# Mutations in an antibody Fv against ClpS

The target was the ATP-dependent Clp protease adapter protein ClpS from Micrococcales.

Target sequence: MSISTLAEPVEQSAVENSPAQDASGEHPWSVVVWDDPINTMDYVSYVFQSYFGYGKERAEALMLQVHNGGKAVVSRGAREKAETDMMAMHSFGLQATVRKGSDV

Starting Fv, with heavy (HC) and light (LC) chains each numbered sequentially: VH: QVQLQQSGPRLVRPSQTLSLTCAISGDSISNGRSAWSWIRQSPSRGLEWLGRTIYKIVWFNDYAVSVKSRITVNPDTSRNQFTLQLNSVTPEDTALYYCARFSGENSPYGLDYWGQGTLVTVSS VL: QSALTQPASVSGSPGQSITISCTGTSSDDRAFLYLTWYQQHPDKAPKVLLYYVNKRASGVSSRFSGSKSGNTASLTISGLQAEDQADYHCSSARMTDSRVFGGGTKLTVL

Modelled complex:
């Protein structure tokens, strides 16, 4: 399934990170999912429930943040986990980027 | 090369169901990267998106609020086509009807292939 | 009801530049990330001209350019030619909203 990733004008490269904070620091890496015009609300909620194991209420809240706010932080973790989660979102056809662990 | 070919009657009586078919060649209706859409055009309302279907694990549909109570879009994977059914038509439904593909690819991002159009007149 | 406003008509002489505006409501400027311009000649289906506000579809002349500022997107046609006479539609889309078209702009080349 093809992923539409150009709606946000970023190739989100990992910003230069602090080595002291990378894997277990106070500012973990965040996975951001962006709004797109192809996926439905029900499908996005399904992806959050099935991949992350979130409950329906939490998954729908995140989906509404994507729809209403343009984006949502859907997971946080060490860089490797965040990159894995981002790639999973891409495999489901969602637009996703990874940011260093500051608030998005 | 993707092509969309429309078929269906051009005259429909008030209160009946308008049915149109869009056959797809050069792409699969179930590819999951594209939505398959119906749009109509009239002098008074311009271009008006009516609804779409897309395959994601199962088929998902979205419909315009203005027609949601009367519209159905049905995919048919065995024939690689999709249909528009619009129930209880009135003369206000007279328009040029198009099917189109909405591309989820980055180039171009939009309704990139259109059928030839079918002018449907709703009249007694 | 359309949430995108376009002028009903615009005209220009060959060789001139013209601009067609497409203005949304102030409620959500994120829709303009997916803003698409369509060109429609008489008796033909629309075709994609620009997408993502300013990216040209394959085969579209560099005379066509797009921009946005706030809730207004603009299509600019430079070096106007007779074959540019057509209707121009802007469109935006979001995940859960209906696809939205502007009212359309008829361009006349004088």
């Amino acid at each position: 399934m093809s992923i539409s990733t150009l709606a946000e004008p970023v190739e989100q490269s990992a910003v230069e990170n602090s080595p002291a904070q990378d894997a277990s620091g106070e500012h973990p890496w965040s996975v951001v999912v962006w709004d797109d015009p192809i996926n439905t609300m029900d499908y996005v909620s399904y992806v959050f429930q099935s991949y992350f194991g979130y409950g329906k209420e939490r998954a729908e809240a995140l989906m509404l943040q994507v729809h209403n706010g343009g984006k949502a932080v859907v997971s946080r973790g060490a860089r490797e986990k965040a990159e894995t989660d981002m790639m999973a979102m891409h495999s489901f056809g969602l637009q996703a980027t990874v940011r260093k662990g500051s608030d998005v | 090369q993707v092509q969309l070919q429309q078929s269906g009657p051009r005259l429909v009586r008030p209160s009946q169901t308008l049915s149109l078919t869009c056959a797809i060649s050069g792409d699969s209706i179930s590819n999951g990267r594209s939505a398959w859409s119906w749009i109509r055009q009239s002098p008074s309302r311009g271009l008006e998106w009516l609804g779409r279907t897309i395959y994601k694990i199962v088929w998902f549909n979205d419909y315009a609020v203005s027609v949601k109570s009367r519209i159905t879009v049905n995919p048919d994977t065995s024939r690689n086509q999709f249909t528009l059914q619009l129930n209880s038509v009135t003369p206000e439904d007279t328009a040029l009807y198009y099917c189109a593909r909405f591309s989820g690819e980055n180039s171009p991002y939009g309704l990139d292939y259109w059928g030839q159009g079918t002018l449907v007149t709703v009249s007694s | 009801q359309s949430a995108l406003t376009q002028p009903a008509s615009v005209s220009g002489s060959p060789g001139q530049s013209i601009t067609i505006s497409c203005t949304g409501t102030s409620s959500d400027d994120r829709a303009f990330l997916y803003l698409t311009w369509y060109q429609q000649h008489p008796d033909k289906a629309p075709k994609v001209l620009l997408y993502y506000v300013n990216k040209r579809a394959s085969g579209v002349s560099s005379r066509f350019s797009g921009s946005k500022s706030g809730n207004t997107a603009s299509l600019t046609i430079s070096g106007l030619q007779a074959e540019d006479q057509a209707d121009y539609h802007c469109s935006s889309a979001r995940m859960t909203d209906s696809r939205v078209f502007g009212g359309g702009t008829k361009l006349t080349v004088l």

All structures and mutational effects came from computation, and none was measured experimentally.

## CDR-L1, CDR-L3 and CDR-H2

Mutant 1 had serine in place of LC Arg30, proline in place of LC Thr96 and arginine in place of LC Asp97. Arg30 had touched target Gly70, Thr96 had met target Met41 and His67, and Asp97 had no stable partner. Predicted affinity decreased, leaving the starting design as the reference. No reliable pose emerged to explain this, although proline may have constrained CDR-L3 unfavorably.

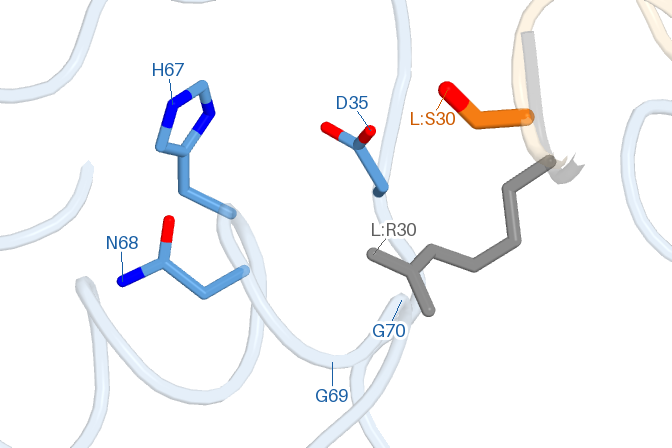
Serine (orange) in place of LC Arg30 (gray), overlaid on the earlier pose, with target Asp35, His67 and Gly70 (blue). These views use one predicted model apiece and draw its polar contacts as dashes; the text goes by what most predictions agree on, which may be fewer bonds.

Mutant 2 carried methionine in place of HC Val58, a CDR-H2 residue without a lasting target contact. Computed binding went up, and this became the reference. Methionine lay against Tyr46 on a target helix, suggesting that its longer, flexible, nonpolar side chain reached a ring that valine could not.

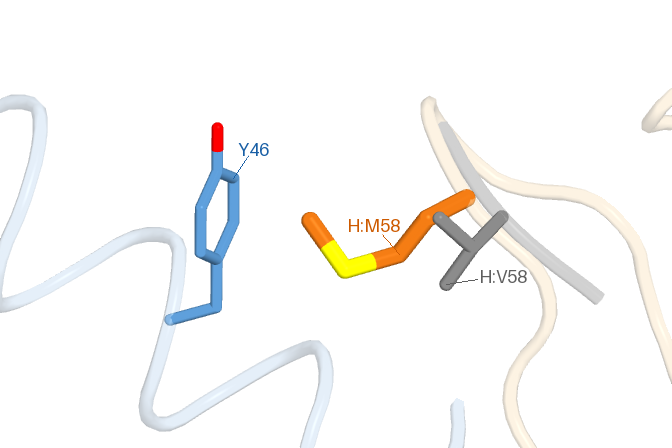
Methionine in place of HC Val58, with target Tyr46.

## CDR-H3 and neighboring loops

Mutant 3 combined glycine in place of HC Asn106, alanine in place of HC Gly110 and serine in place of LC Thr96. Only Thr96 had engaged the target, at Met41. The predicted effect was positive, and all three mutations were kept. Serine rested against target His67, while both CDR-H3 positions stayed out of contact. A better fit or an altered loop shape could have been responsible.

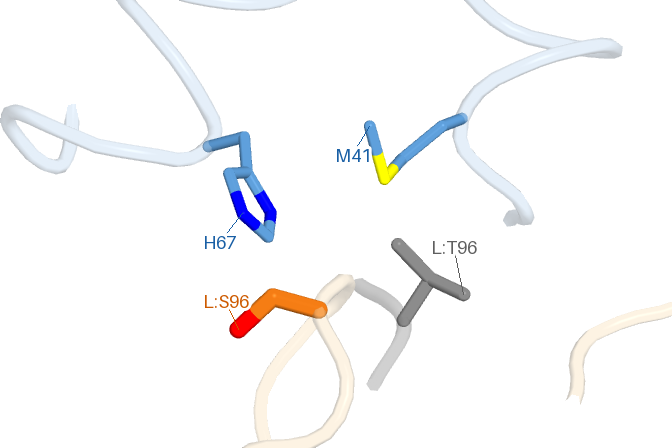
Serine in place of LC Thr96, with target Met41 and His67.

Mutant 4 had glutamate in place of HC Arg33, serine in place of HC Tyr109 and isoleucine in place of LC Leu33. Arg33 had grazed target Ile38, Tyr109 had covered target Pro37 and Ile38, and Leu33 had no partner. Computed binding went down, so the reference stood. Glutamate still grazed Ile38 and isoleucine remained unengaged, but serine lost the tyrosine's contacts. Uncovering that nonpolar patch was the likeliest cost.

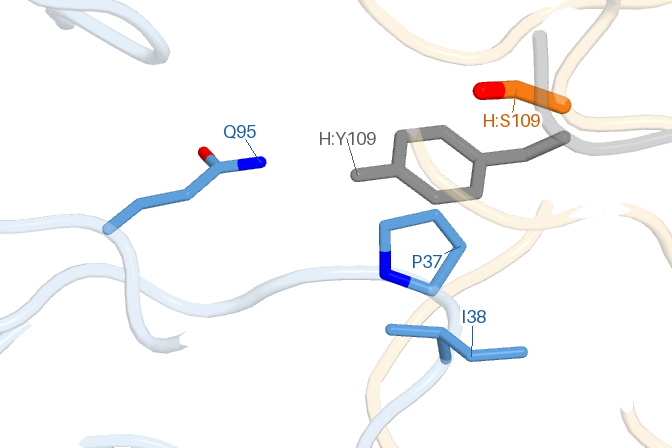
Serine in place of HC Tyr109, with target Pro37, Ile38 and Gln95.

Mutant 5 introduced glycine in place of HC Ser107, phenylalanine in place of HC Pro108, aspartate in place of LC Ser96 and isoleucine in place of LC Arg99. The HC pair had been unengaged, Ser96 had touched target His67, and Arg99 had hydrogen-bonded to the target Pro37 backbone. The predicted effect was negative, and nothing was retained. The pose shifted, aspartate only brushed target Met41 and His67, and bonds from HC Arg52 to target Asn39 and LC Tyr34 to target Gln95 disappeared. Isoleucine could not replace arginine's bond, and Tyr34's new contacts with target Asp35 and Asp36 apparently did not compensate.

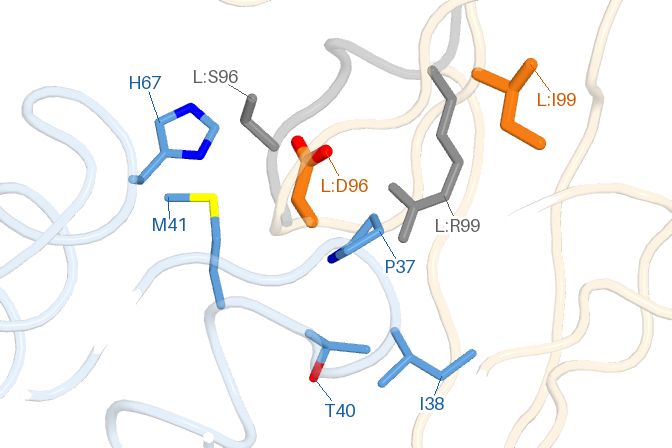
Aspartate in place of LC Ser96 and isoleucine in place of LC Arg99, with target Pro37, Met41 and His67.

## Around target Asp35 and His67

Mutant 6 contained methionine in place of HC Lys56, serine in place of HC Tyr109, leucine in place of LC Arg30 and asparagine in place of LC Arg94. On the target, Lys56 had bonded to Asn39 and touched Tyr43, while Tyr109 had covered Pro37 and Ile38. Arg30 had met target Trp34 and bonded to Gln95 and the Asp35 backbone, and Arg94 had formed a salt bridge with that aspartate. Predicted affinity decreased sharply, and the reference was kept. The complex could not be modelled confidently, but losing several polar contacts along with an aromatic ring was a plausible cause.

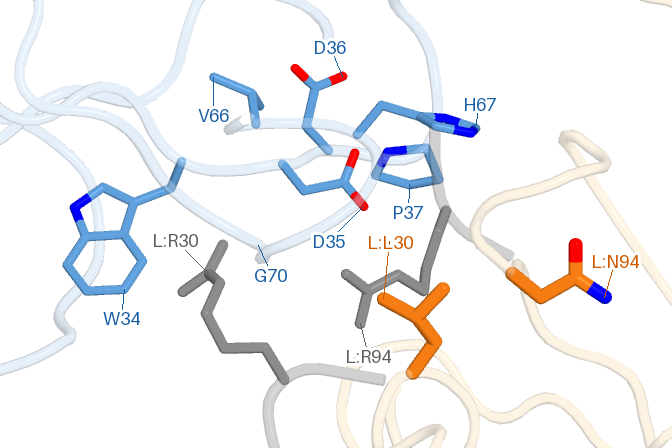
Leucine in place of LC Arg30 and asparagine in place of LC Arg94, overlaid on the earlier pose, with target Trp34, Asp35 and His67.

Mutant 7 had arginine in place of HC Met58, leucine in place of LC Phe32, threonine in place of LC Arg94 and glycine in place of LC Arg99. Met58, Arg94 and Arg99 had engaged target Tyr46, Asp35 and Pro37, respectively, while Phe32 had no partner. Computed binding went down, and the set was dropped. In a shifted pose, threonine skimmed the target and the other new residues made no steady contact. Any of the lost interactions could have mattered.

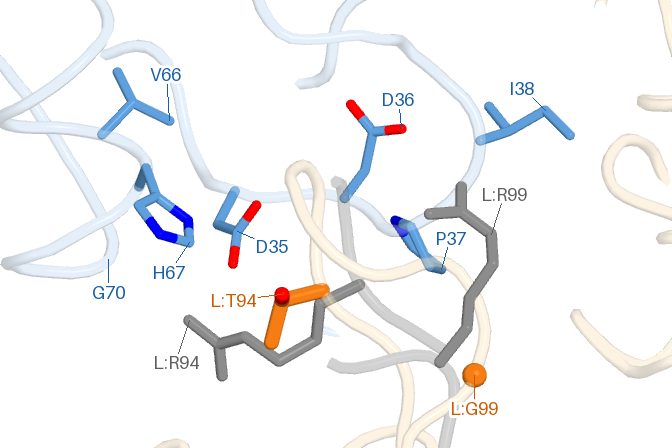
Threonine in place of LC Arg94 and glycine in place of LC Arg99, with target Asp35, Pro37 and His67.

Mutant 8 carried serine in place of LC Ala31, a noncontacting CDR-L1 residue. Predicted affinity was essentially unchanged, and alanine stayed. The added hydroxyl found no target partner, probably explaining the indifference.

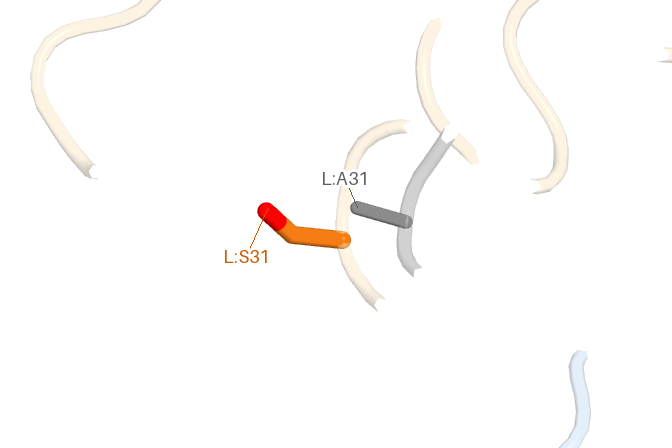
Serine in place of LC Ala31, with no target residue close enough to draw.

Mutant 9 combined alanine in place of HC Ser34, arginine in place of HC Lys56, glycine in place of LC Arg30 and phenylalanine in place of LC Ser96. Ser34 had grazed target Ile38, and Lys56 had engaged target Asn39 and Tyr43. Arg30 had met target Trp34, Asp35 and Gln95, and Ser96 target His67. The predicted effect was negative, so the reference held. Both HC replacements preserved their contacts, but glycine made none, phenylalanine lay against target Met41, and the LC Arg94 salt bridge disappeared. The LC mutations therefore seemed the likelier cause.

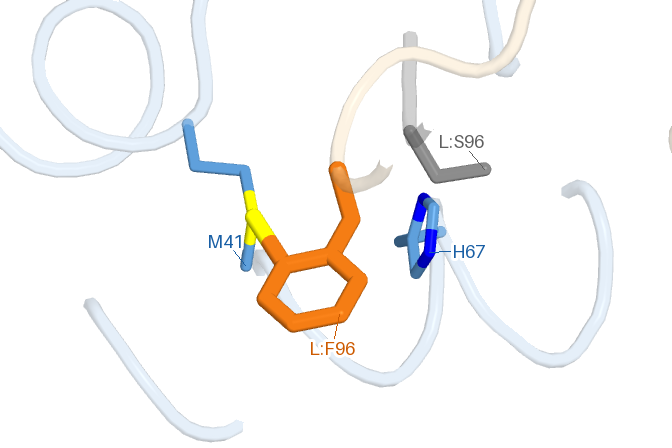
Phenylalanine in place of LC Ser96, with target Met41 and His67.

Mutant 10 altered LC CDR-L3 with glutamine in place of Arg94, phenylalanine in place of Met95, histidine in place of Asp97 and tyrosine in place of Arg99. The arginines had bonded to target Asp35 and Pro37, Met95 had nestled among target Thr40, Met41, Val44 and Val66, and Asp97 had brushed target His67. Predicted affinity decreased, and none was carried forward. Both arginine bonds vanished, phenylalanine met target His67, and histidine met target Met41. The rigid phenyl ring may also have fitted poorly where methionine had sat.

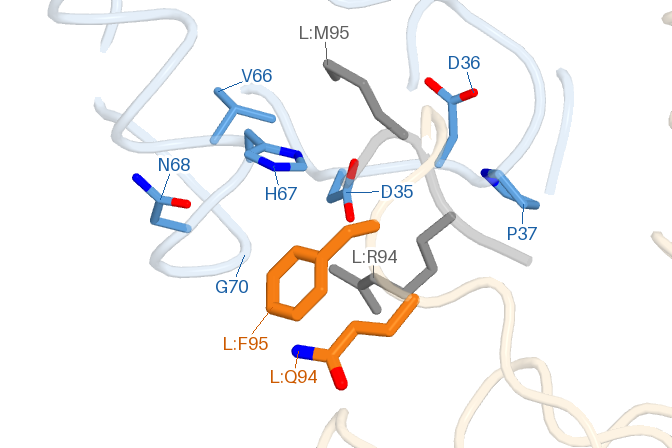
Phenylalanine in place of LC Met95 and glutamine in place of LC Arg94, with target Asp35, Val66 and His67.

## The target's Pro37 loop and flanking helices

Mutant 11 had asparagine in place of HC Arg33, valine in place of HC Ile57 and arginine in place of HC Pro108. Arg33 had grazed target Ile38, Ile57 had touched target Tyr46, and Pro108 had no partner. Predicted affinity increased, making this the reference. Valine kept the Tyr46 contact and the others gained none, so the contacts did not explain the result.

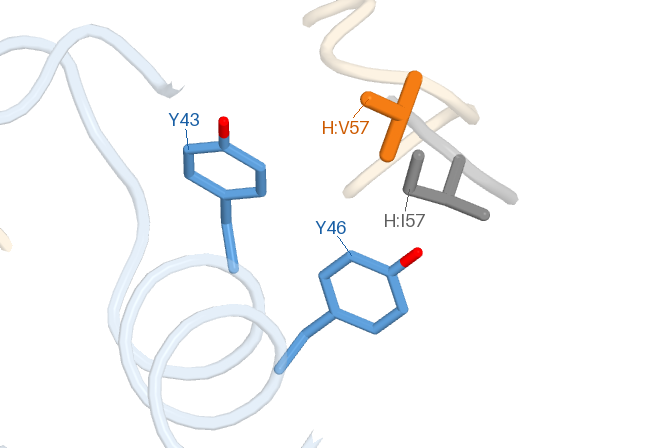
Valine in place of HC Ile57, with target Tyr43 and Tyr46.

Mutant 12 introduced isoleucine in place of HC Gly104, methionine in place of LC Tyr34 and asparagine in place of LC Tyr52. Gly104 had skimmed target Ile38, Tyr34 had rested on target Pro37, and Tyr52 had been unengaged. Computed binding went down steeply, and the reference remained. Isoleucine met Ile38 while HC Tyr109 lost it, and methionine still touched Pro37. Crowding in CDR-H3 was possible, but these modest changes hardly explained so large a fall.

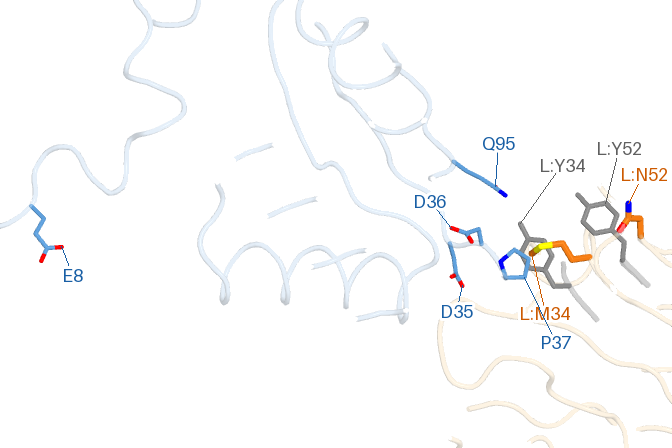
Methionine in place of LC Tyr34 and asparagine in place of LC Tyr52, with target Asp35, Pro37 and Gln95.

Mutant 13 contained phenylalanine in place of HC Leu111, valine in place of LC Asp29, lysine in place of LC Leu33 and threonine in place of LC Arg94. Only Arg94 had engaged the target, through Asp35 and the His67 backbone. The predicted effect was positive, and all four entered the reference. Threonine merely brushed His67, and the others remained unengaged. The pose shifted, costing HC Arg52 its bond to target Pro37, while LC Arg30 took over the Asp35 salt bridge and bonded to His67. That handover, absent in mutant 7, may explain why threonine was tolerated here.

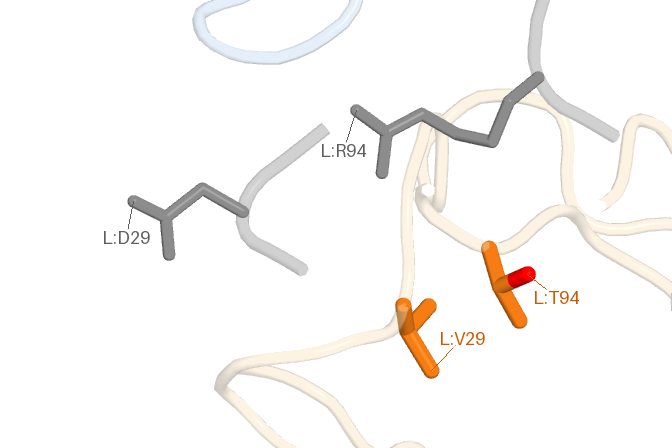
Threonine in place of LC Arg94 and valine in place of LC Asp29, with the old binder overlaid on the new pose and no target residue close enough to draw.

Mutant 14 carried threonine in place of HC Gly32, a CDR-H1 residue without a steady partner. Computed binding stayed about level, and glycine was retained. Threonine was likewise unengaged, and a new contact between LC Tyr34 and target Asp36 apparently added little.

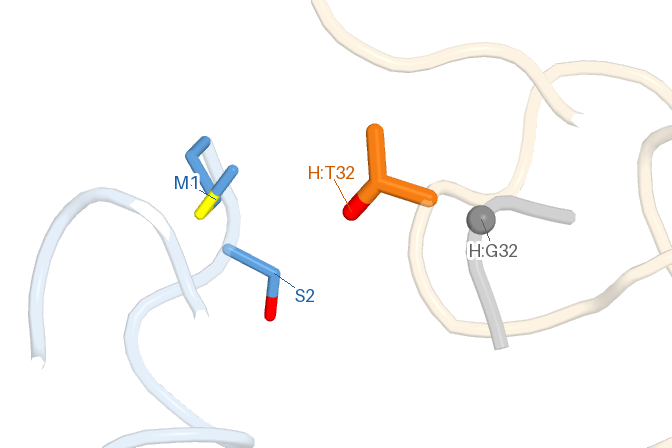
Threonine in place of HC Gly32, with target Met1 and Ser2.

Mutant 15 had tyrosine in place of HC Asn33, asparagine in place of HC Phe60 and methionine in place of HC Phe102. Asn33 had grazed target Ile38, Phe60 had spanned target Thr40, Asp42, Tyr43 and Tyr46, and Phe102 had covered target Pro37 and Ile38. The predicted effect was strongly negative, and the set was discarded. Tyrosine made no stable contact, asparagine kept only Thr40 and Tyr43, and methionine only Ile38. Losing two broad aromatic surfaces was the probable cause.

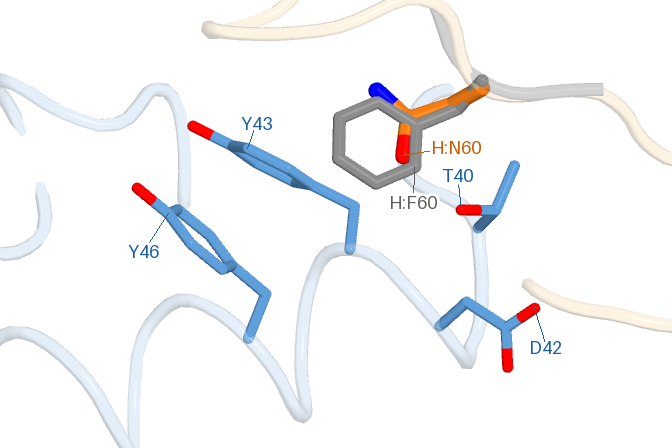
Asparagine in place of HC Phe60, with target Thr40, Asp42, Tyr43 and Tyr46.

## The whole interface

The best design was mutant 13, which also carried the mutations of mutants 2, 3 and 11. Its predicted affinity was far above that of the start, and its interface was modelled confidently.

Final sequence: VH: QVQLQQSGPRLVRPSQTLSLTCAISGDSISNGNSAWSWIRQSPSRGLEWLGRTIYKVMWFNDYAVSVKSRITVNPDTSRNQFTLQLNSVTPEDTALYYCARFSGEGSRYAFDYWGQGTLVTVSS VL: QSALTQPASVSGSPGQSITISCTGTSSDVRAFKYLTWYQQHPDKAPKVLLYYVNKRASGVSSRFSGSKSGNTASLTISGLQAEDQADYHCSSATMSDSRVFGGGTKLTVL

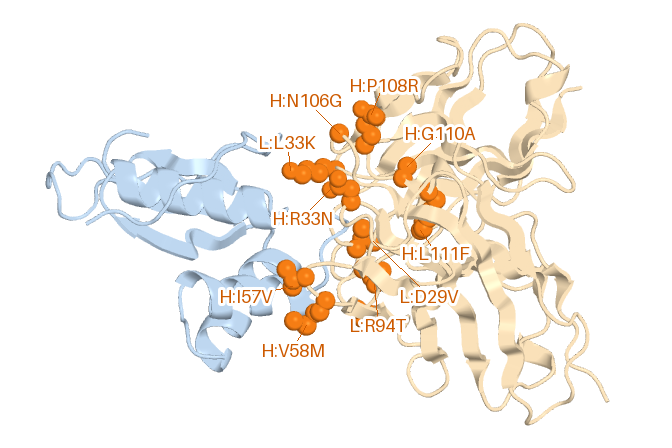
The final complex, with ClpS pale blue, the Fv pale orange and side chains that differed from the start as orange spheres.

The predictions favored aromatic cover for the target's Pro37–Ile38 patch from HC Phe102, HC Tyr109 and LC Tyr34, supported by nonpolar HC Ile54. Hydrogen-bond donors HC Arg52 and Lys56 served the target's Ile38 backbone and Asn39. Against the target's Tyr43–Tyr46 helix, they favored aromatic HC Phe60 and nonpolar HC Val57 and Met58, the last being the only gain isolated by a single mutation. Target Asp35 was best served by an arginine, ultimately LC Arg30, while LC Met95 engaged target His67 and Asn68.

The predictions disfavored sets that replaced the contacting aromatics, left target Asp35 without a positive partner, removed LC Arg99, or put proline, aspartate or phenylalanine at LC position 96. Each of these warnings rested on combined mutations, so the individual costs remained uncertain.